Biochemist: How does a nanobody grip a site on bacterial arsenate reductase where greasy side chains lie among acids and lysines? Burying the former is favorable, but stripping water from charges is costly.

The target is: MTITFYCYPKCGTCRKAKNWFDTNGVGFVEHHIVEDTPSKALVKELIERSELDIKKFFNTSGQKYRELNLKDKLNDMTFDEKLDVLTSDGMLMKRPLTFDENHVTVGFKEAQFEQTWK

The starting nanobody is: QVQLVETGGGLVQPGGSLRLSCTASGFTFNDYAMNWVRQAPGKGLEWLSLILKGIGVTSYADSVKGRFTISRDNAKNTLYLQMNSLQPDDTAVYFCARSKDNKVTGSLERLDHWGQGTQVTVSS

Structure prediction before any mutation:
Amino acid sequence: MTITFYCYPKCGTCRKAKNWFDTNGVGFVEHHIVEDTPSKALVKELIERSELDIKKFFNTSGQKYRELNLKDKLNDMTFDEKLDVLTSDGMLMKRPLTFDENHVTVGFKEAQFEQTWK
Amino acid sequence: QVQLVETGGGLVQPGGSLRLSCTASGFTFNDYAMNWVRQAPGKGLEWLSLILKGIGVTSYADSVKGRFTISRDNAKNTLYLQMNSLQPDDTAVYFCARSKDNKVTGSLERLDHWGQGTQVTVSS
């Protein structure tokens, strides 16, 4: 099973996740979340597989999120509209975004990685 | 055939307002992000504003933020630009343009179809 890992190089959380993979000998394929932003279709599948609310996939503390006033707008959007916005700029996505054929994690928590990716 | 036709340009006094319209045909308007771009006399193209497909999130260049408002009416296949507090520096040909993709960051390189433009002149 190949683990896919979308991250932003200057992100401290992404660095922690990569260190965990290296320390535990877990292989992954890395993509740049902005330069190689995952497609709308892929992100839709990941959200559905995760069973998380789509808001969990947004980088709500990010500058782009604030610039677009998404805090005030998301509740008025349909799921498809939120998905369009989420995939319109990789800086809007919470990172790291990690998945294989069966599992998805958003962000990095060591306990969650231990349970999911080992 | 993709066609974009701008209307609503003209002569306006400084501080005035204009509303530009862009009527789209030859494609499914609702499926595309749409843009406004201008070219002032003797200058290059300046991206101004973008609205994502559907109801759409909007993005603006700093030069027009707070003064210009992009909107769309998907039922009429029409894009709008409301321009307020116009100044002589806003004098330009204004173009409607369609994005290749649904990205919120404006970029001239991602625009695949353009209208012929409408002249806006801000002068006393």

Structural biologist: It combines packing with polar pairing. All structures and binding outcomes here come from computation, not measurement. With each chain numbered sequentially, the binder's CDR2 loop, including positions 52 to 57, meets the helical target residues Leu68, Glu81, Asp84, Val85 and Ser88. Its CDR3 positions 103 to 105 reach target Thr87 to Asp89, where a helix ends. Each design modifies the template, meaning the best binder so far.

Biochemist: What happens with Lys53Trp and Ile55Asn?

Structural biologist: Computed binding goes down sharply. In the template, Lys53 forms a salt bridge with target Asp84, despite the like charge of target Lys40 nearby, and Ile55 rests against target Glu81. The variant has no reliable placement, so its contacts are unknown.

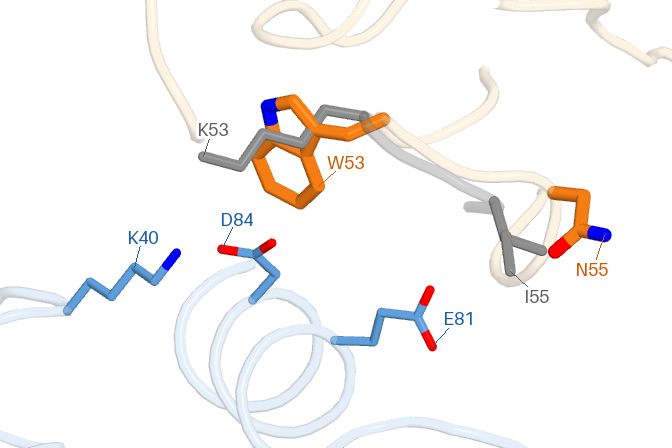
Lys53Trp and Ile55Asn overlaid on the template's pose, with old side chains gray, new ones orange, and target Lys40, Glu81 and Asp84 blue. Each close-up shows one of several predicted models, with close polar atoms joined by dashes; the text counts only contacts that most of the models share.

Biochemist: And Lys53Ala alone?

Structural biologist: It scores far below the template, with no dependable pose. A methyl group cannot pair with target Asp84, which suggests that lysine's charge or reach matters.

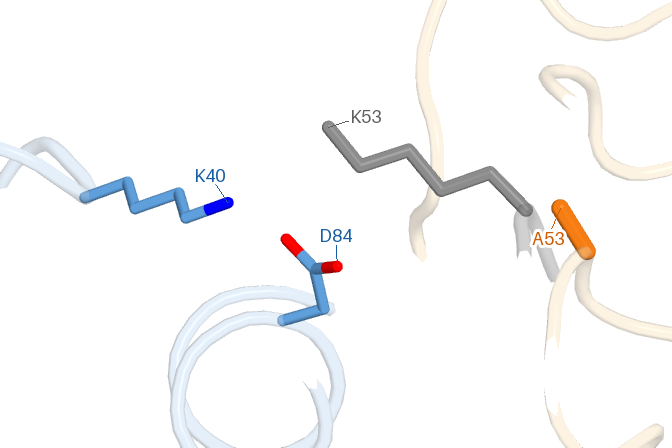
Lys53Ala beside target Lys40 and Asp84.

Biochemist: What about Lys53Gly?

Structural biologist: That is predicted to bind much more weakly, and its position is uncertain. Glycine leaves no side chain to meet target Asp84 and may also loosen the loop.

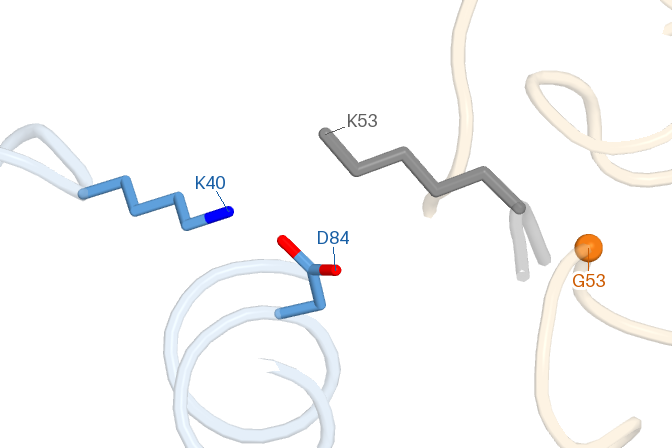
Lys53Gly beside target Lys40 and Asp84.

Biochemist: How do Ile55His and Val57Tyr fare together?

Structural biologist: The modelled interface deteriorates badly. Ile55 lies against target Glu81, and Val57 against target Leu68 and Val85. Aromatic rings may crowd those spots, but there is no trustworthy pose, and either substitution could be responsible.

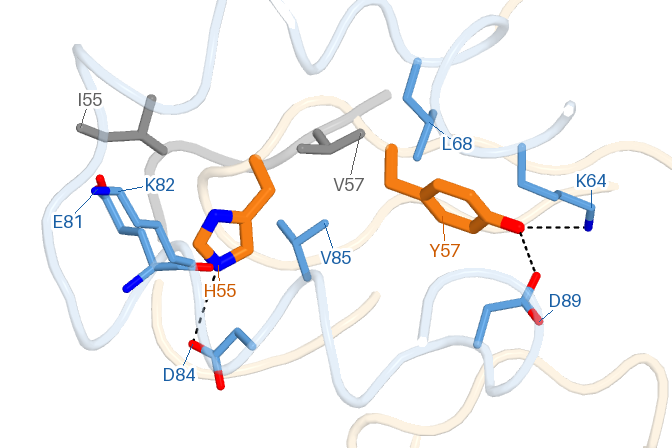
Ile55His and Val57Tyr with target Leu68, Glu81 and Val85.

Biochemist: What of Gly56Asp with Val104Leu?

Structural biologist: This design scores above the template and replaces it. Gly56 has no stable contact, whereas Asp56 makes a backbone hydrogen bond to target Lys73. Leu104 keeps valine's backbone-to-backbone hydrogen bond with target Ser88 and its packing against target Ser88 and Asp89, though not target Leu68. Binder Thr105 loses its hydrogen bond to target Asp89. The new bond or leucine's fit may outweigh these losses, but their effects are not separated.

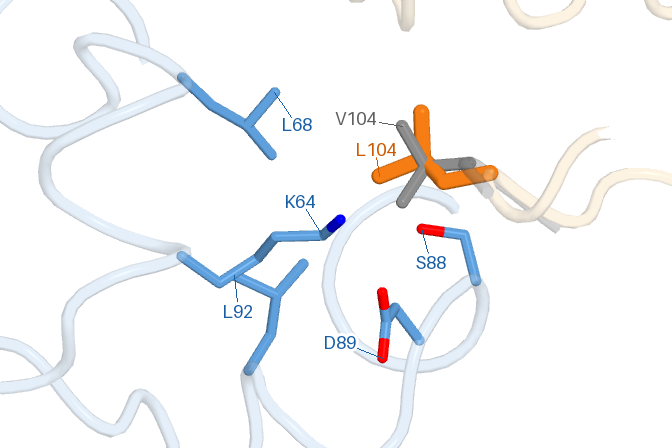
Val104Leu with target Leu68, Ser88 and Asp89.

Biochemist: From there, Val57Trp and Asn102Lys?

Structural biologist: Computed binding drops steeply, and no clear pose emerges. Val57 sits against target Leu68, while Asn102 in CDR3 only grazes target Asp84 and Ser88. Tryptophan may be too bulky, as tyrosine may be, though neither appears alone.

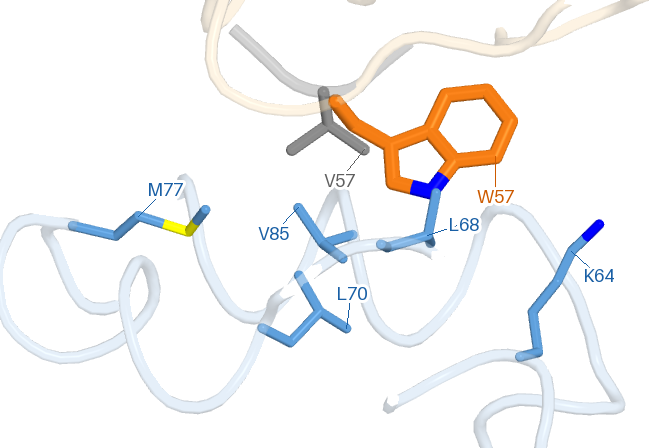
Val57Trp overlaid on the template's pose, near target Leu68, Leu70 and Val85.

Biochemist: And Leu104Ile?

Structural biologist: It scores about level, so leucine stays. Isoleucine keeps the same contacts and adds target Leu68, while binder Lys53 gains packing against target Asp84. Either hydrophobic isomer seems to suit, and extra contacts need not mean a better prediction.

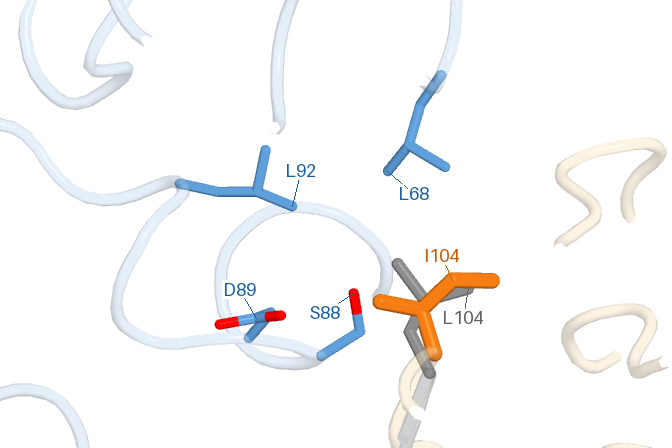
Leu104Ile with target Leu68, Ser88 and Asp89.

Biochemist: What does Ile55Val do?

Structural biologist: The modelled interface improves, making this the template. Valine retains the contact with target Glu81 and adds target Met77, and binder Lys53 gains packing against target Asp84. Being one carbon smaller may let it settle closer to the nonpolar methionine.

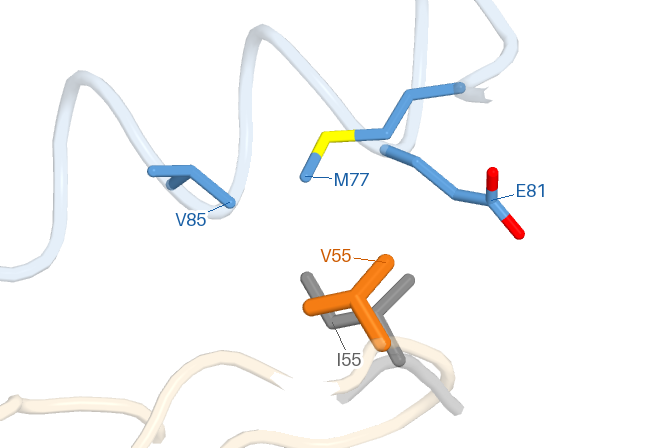
Ile55Val with target Met77, Glu81 and Val85.

Biochemist: How about Gly54Arg with Glu109Gly?

Structural biologist: The design is predicted to bind more tightly, and both substitutions carry forward. The contacts hardly explain it. Gly54 brushes target Glu81, arginine merely brushes that and target Asp84, and CDR3 position 109 has no lasting contact either way. A more positive binder may suit this acidic patch.

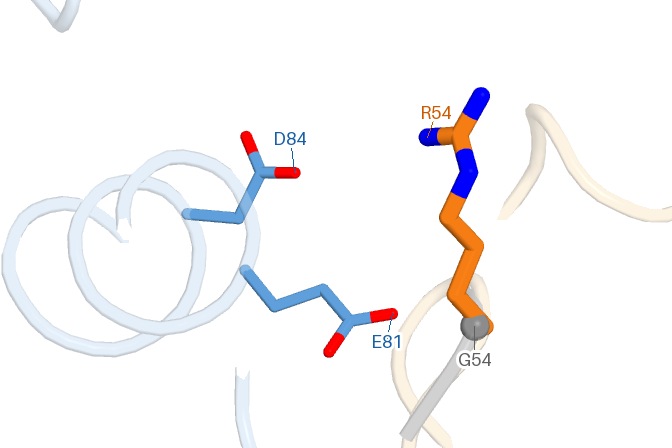
Gly54Arg near target Glu81 and Asp84.

Biochemist: Then Arg54Gly with Leu104Gln?

Structural biologist: It falls far below the template and cannot be placed reliably. Glycine removes the charge near target Glu81 and Asp84. Glutamine puts a polar amide where the template's leucine now meets target Leu68, Ser88 and Asp89. Either could be costly.

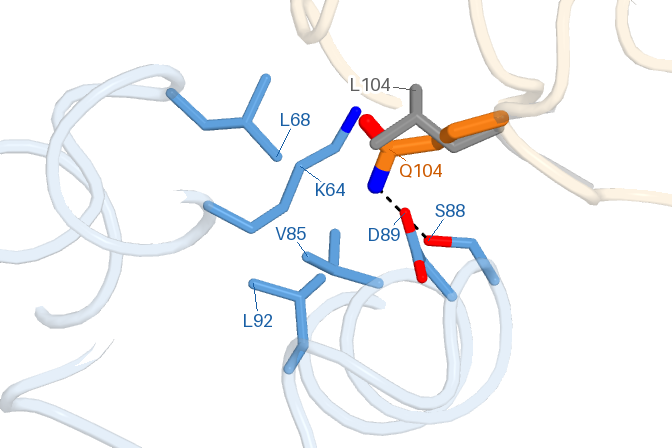
Leu104Gln with target Leu68, Ser88 and Asp89.

Biochemist: What comes of Asp56Trp?

Structural biologist: Computed binding goes down a long way. The backbone hydrogen bond to target Lys73 survives, so that contact does not explain the drop. Perhaps a large indole is poorly accommodated beside the lysine.

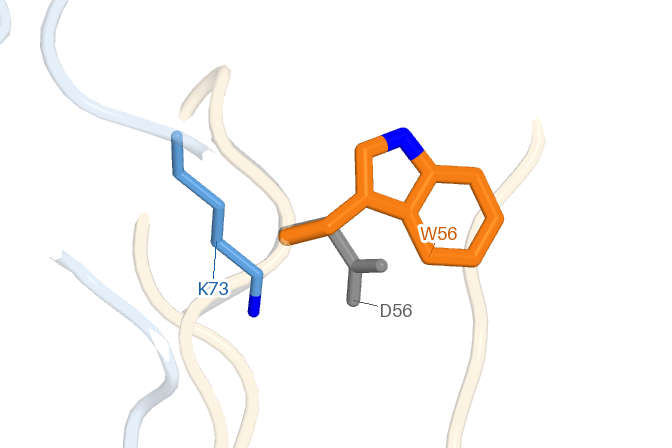
Asp56Trp beside target Lys73.

Biochemist: And Arg54Gly with Val55Ile?

Structural biologist: The modelled interface deteriorates markedly. Binder position 54 loses its light touch on target Asp84, and position 55 loses target Met77, leaving both with only target Glu81. This fits the earlier gains, without showing each residue's share.

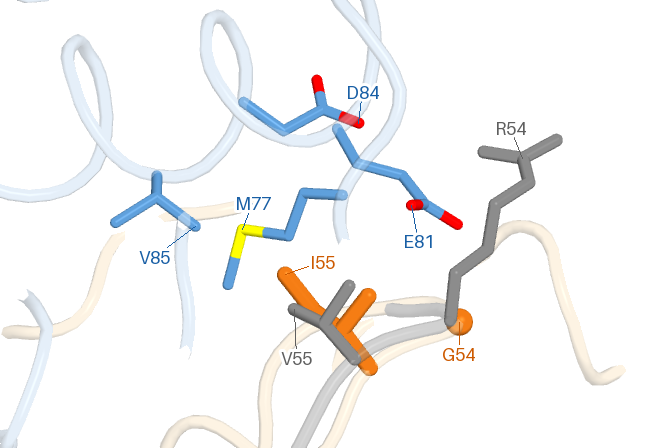
Arg54Gly and Val55Ile with target Met77, Glu81 and Asp84.

Biochemist: What about Asp56Asn?

Structural biologist: Computed binding is essentially unchanged, and the template keeps aspartate. The neutral amide preserves the backbone hydrogen bond to target Lys73, so modest size or polarity probably matters more here than negative charge.

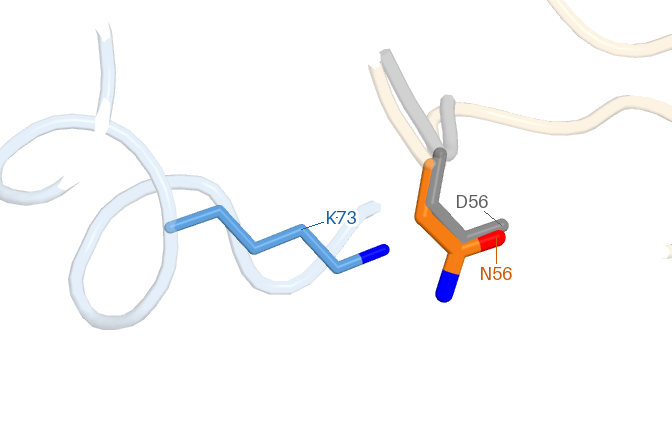
Asp56Asn beside target Lys73.

Biochemist: How do Lys53Glu and Lys103Ser fare?

Structural biologist: That design is predicted to bind far more weakly, with no convincing pose. Glutamate would face target Asp84 with a like charge, in place of a salt bridge. Serine may be too short to replace Lys103, which hydrogen-bonds to the backbone of target Thr87 and leans on target Ser88. The earlier single substitutions make losing Lys53 a sufficient explanation, leaving serine's effect unknown.

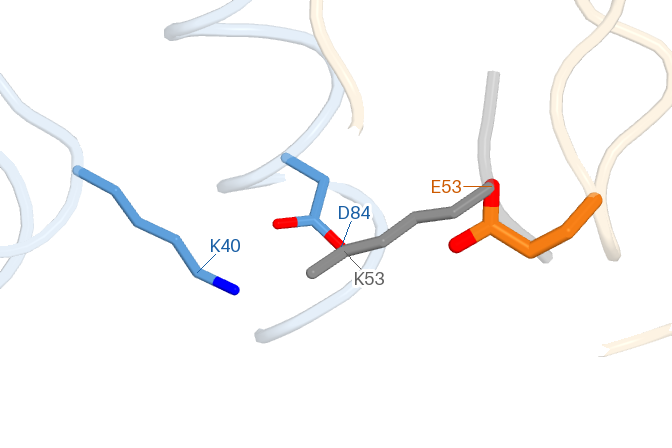
Lys53Glu beside target Lys40 and Asp84.

Biochemist: And Val55Leu with Leu104Asn?

Structural biologist: It scores far below the template, and its placement is unresolved. Leucine may fit less neatly than valine against target Met77 and Glu81, while asparagine offers little nonpolar surface to target Leu68. Neither can be blamed alone.

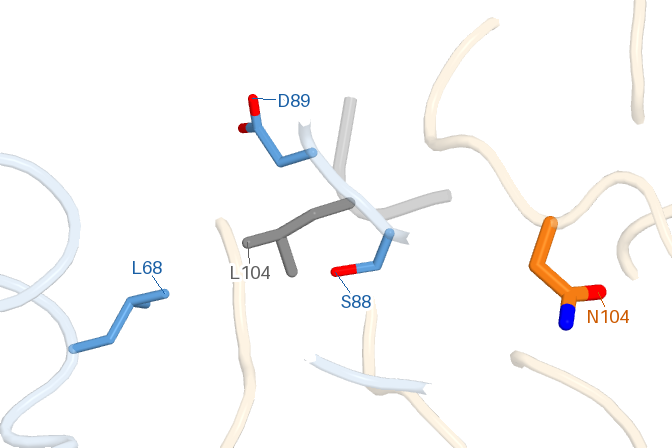
Leu104Asn overlaid on the template's pose, with target Leu68, Ser88 and Asp89.

Biochemist: What does Leu52Thr do?

Structural biologist: Computed binding goes down heavily. Leucine nestles against target Val85 and Ser88, whereas threonine holds no consistent contact. Elsewhere in the binder, Lys53 loses its packing with target Asp84, Lys103 its hydrogen bond to target Thr87, and Leu104 its contact with target Asp89. Leu52 therefore appears to help seat both loops.

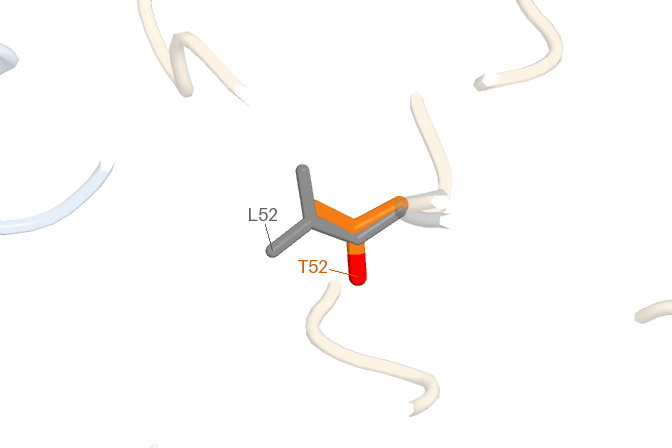
Leu52Thr, with the old binder overlaid on the new pose.

Biochemist: Which design comes out best overall?

Structural biologist: The one carrying Gly54Arg, Ile55Val, Gly56Asp, Val104Leu and Glu109Gly. It scores far above the start, and its interface is predicted with confidence.

Its sequence is: QVQLVETGGGLVQPGGSLRLSCTASGFTFNDYAMNWVRQAPGKGLEWLSLILKRVDVTSYADSVKGRFTISRDNAKNTLYLQMNSLQPDDTAVYFCARSKDNKLTGSLGRLDHWGQGTQVTVSS

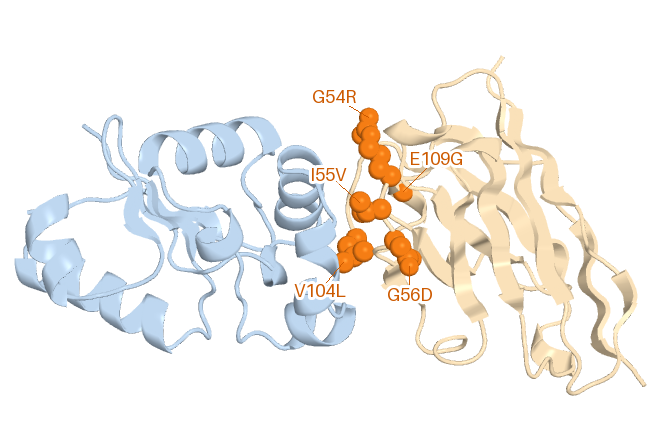
The final complex, with the target pale blue, the binder pale orange, and side chains that differ from the start as orange spheres.

Biochemist: So what does this target want from a binder?

Structural biologist: The predictions most clearly favor leucine at binder position 52, against target Val85 and Ser88, and lysine at 53, paired with target Asp84. They also favor compact valines at 55 and 57, on target Met77 and Leu68 respectively, and aspartate or asparagine at 56, beside target Lys73. In CDR3, the best design keeps Lys103 bonded to the backbone of target Thr87, and either leucine or isoleucine serves at 104, whose backbone pairs with target Ser88. Binder Arg54 and Gly109 are favored together, possibly for their net charge.

The predictions argue against removing Lys53, shrinking Leu52 to threonine or placing tryptophan at 56. Larger side chains at 55 and 57 and polar amides at 104 also look unfavorable, though most of that evidence comes from paired substitutions.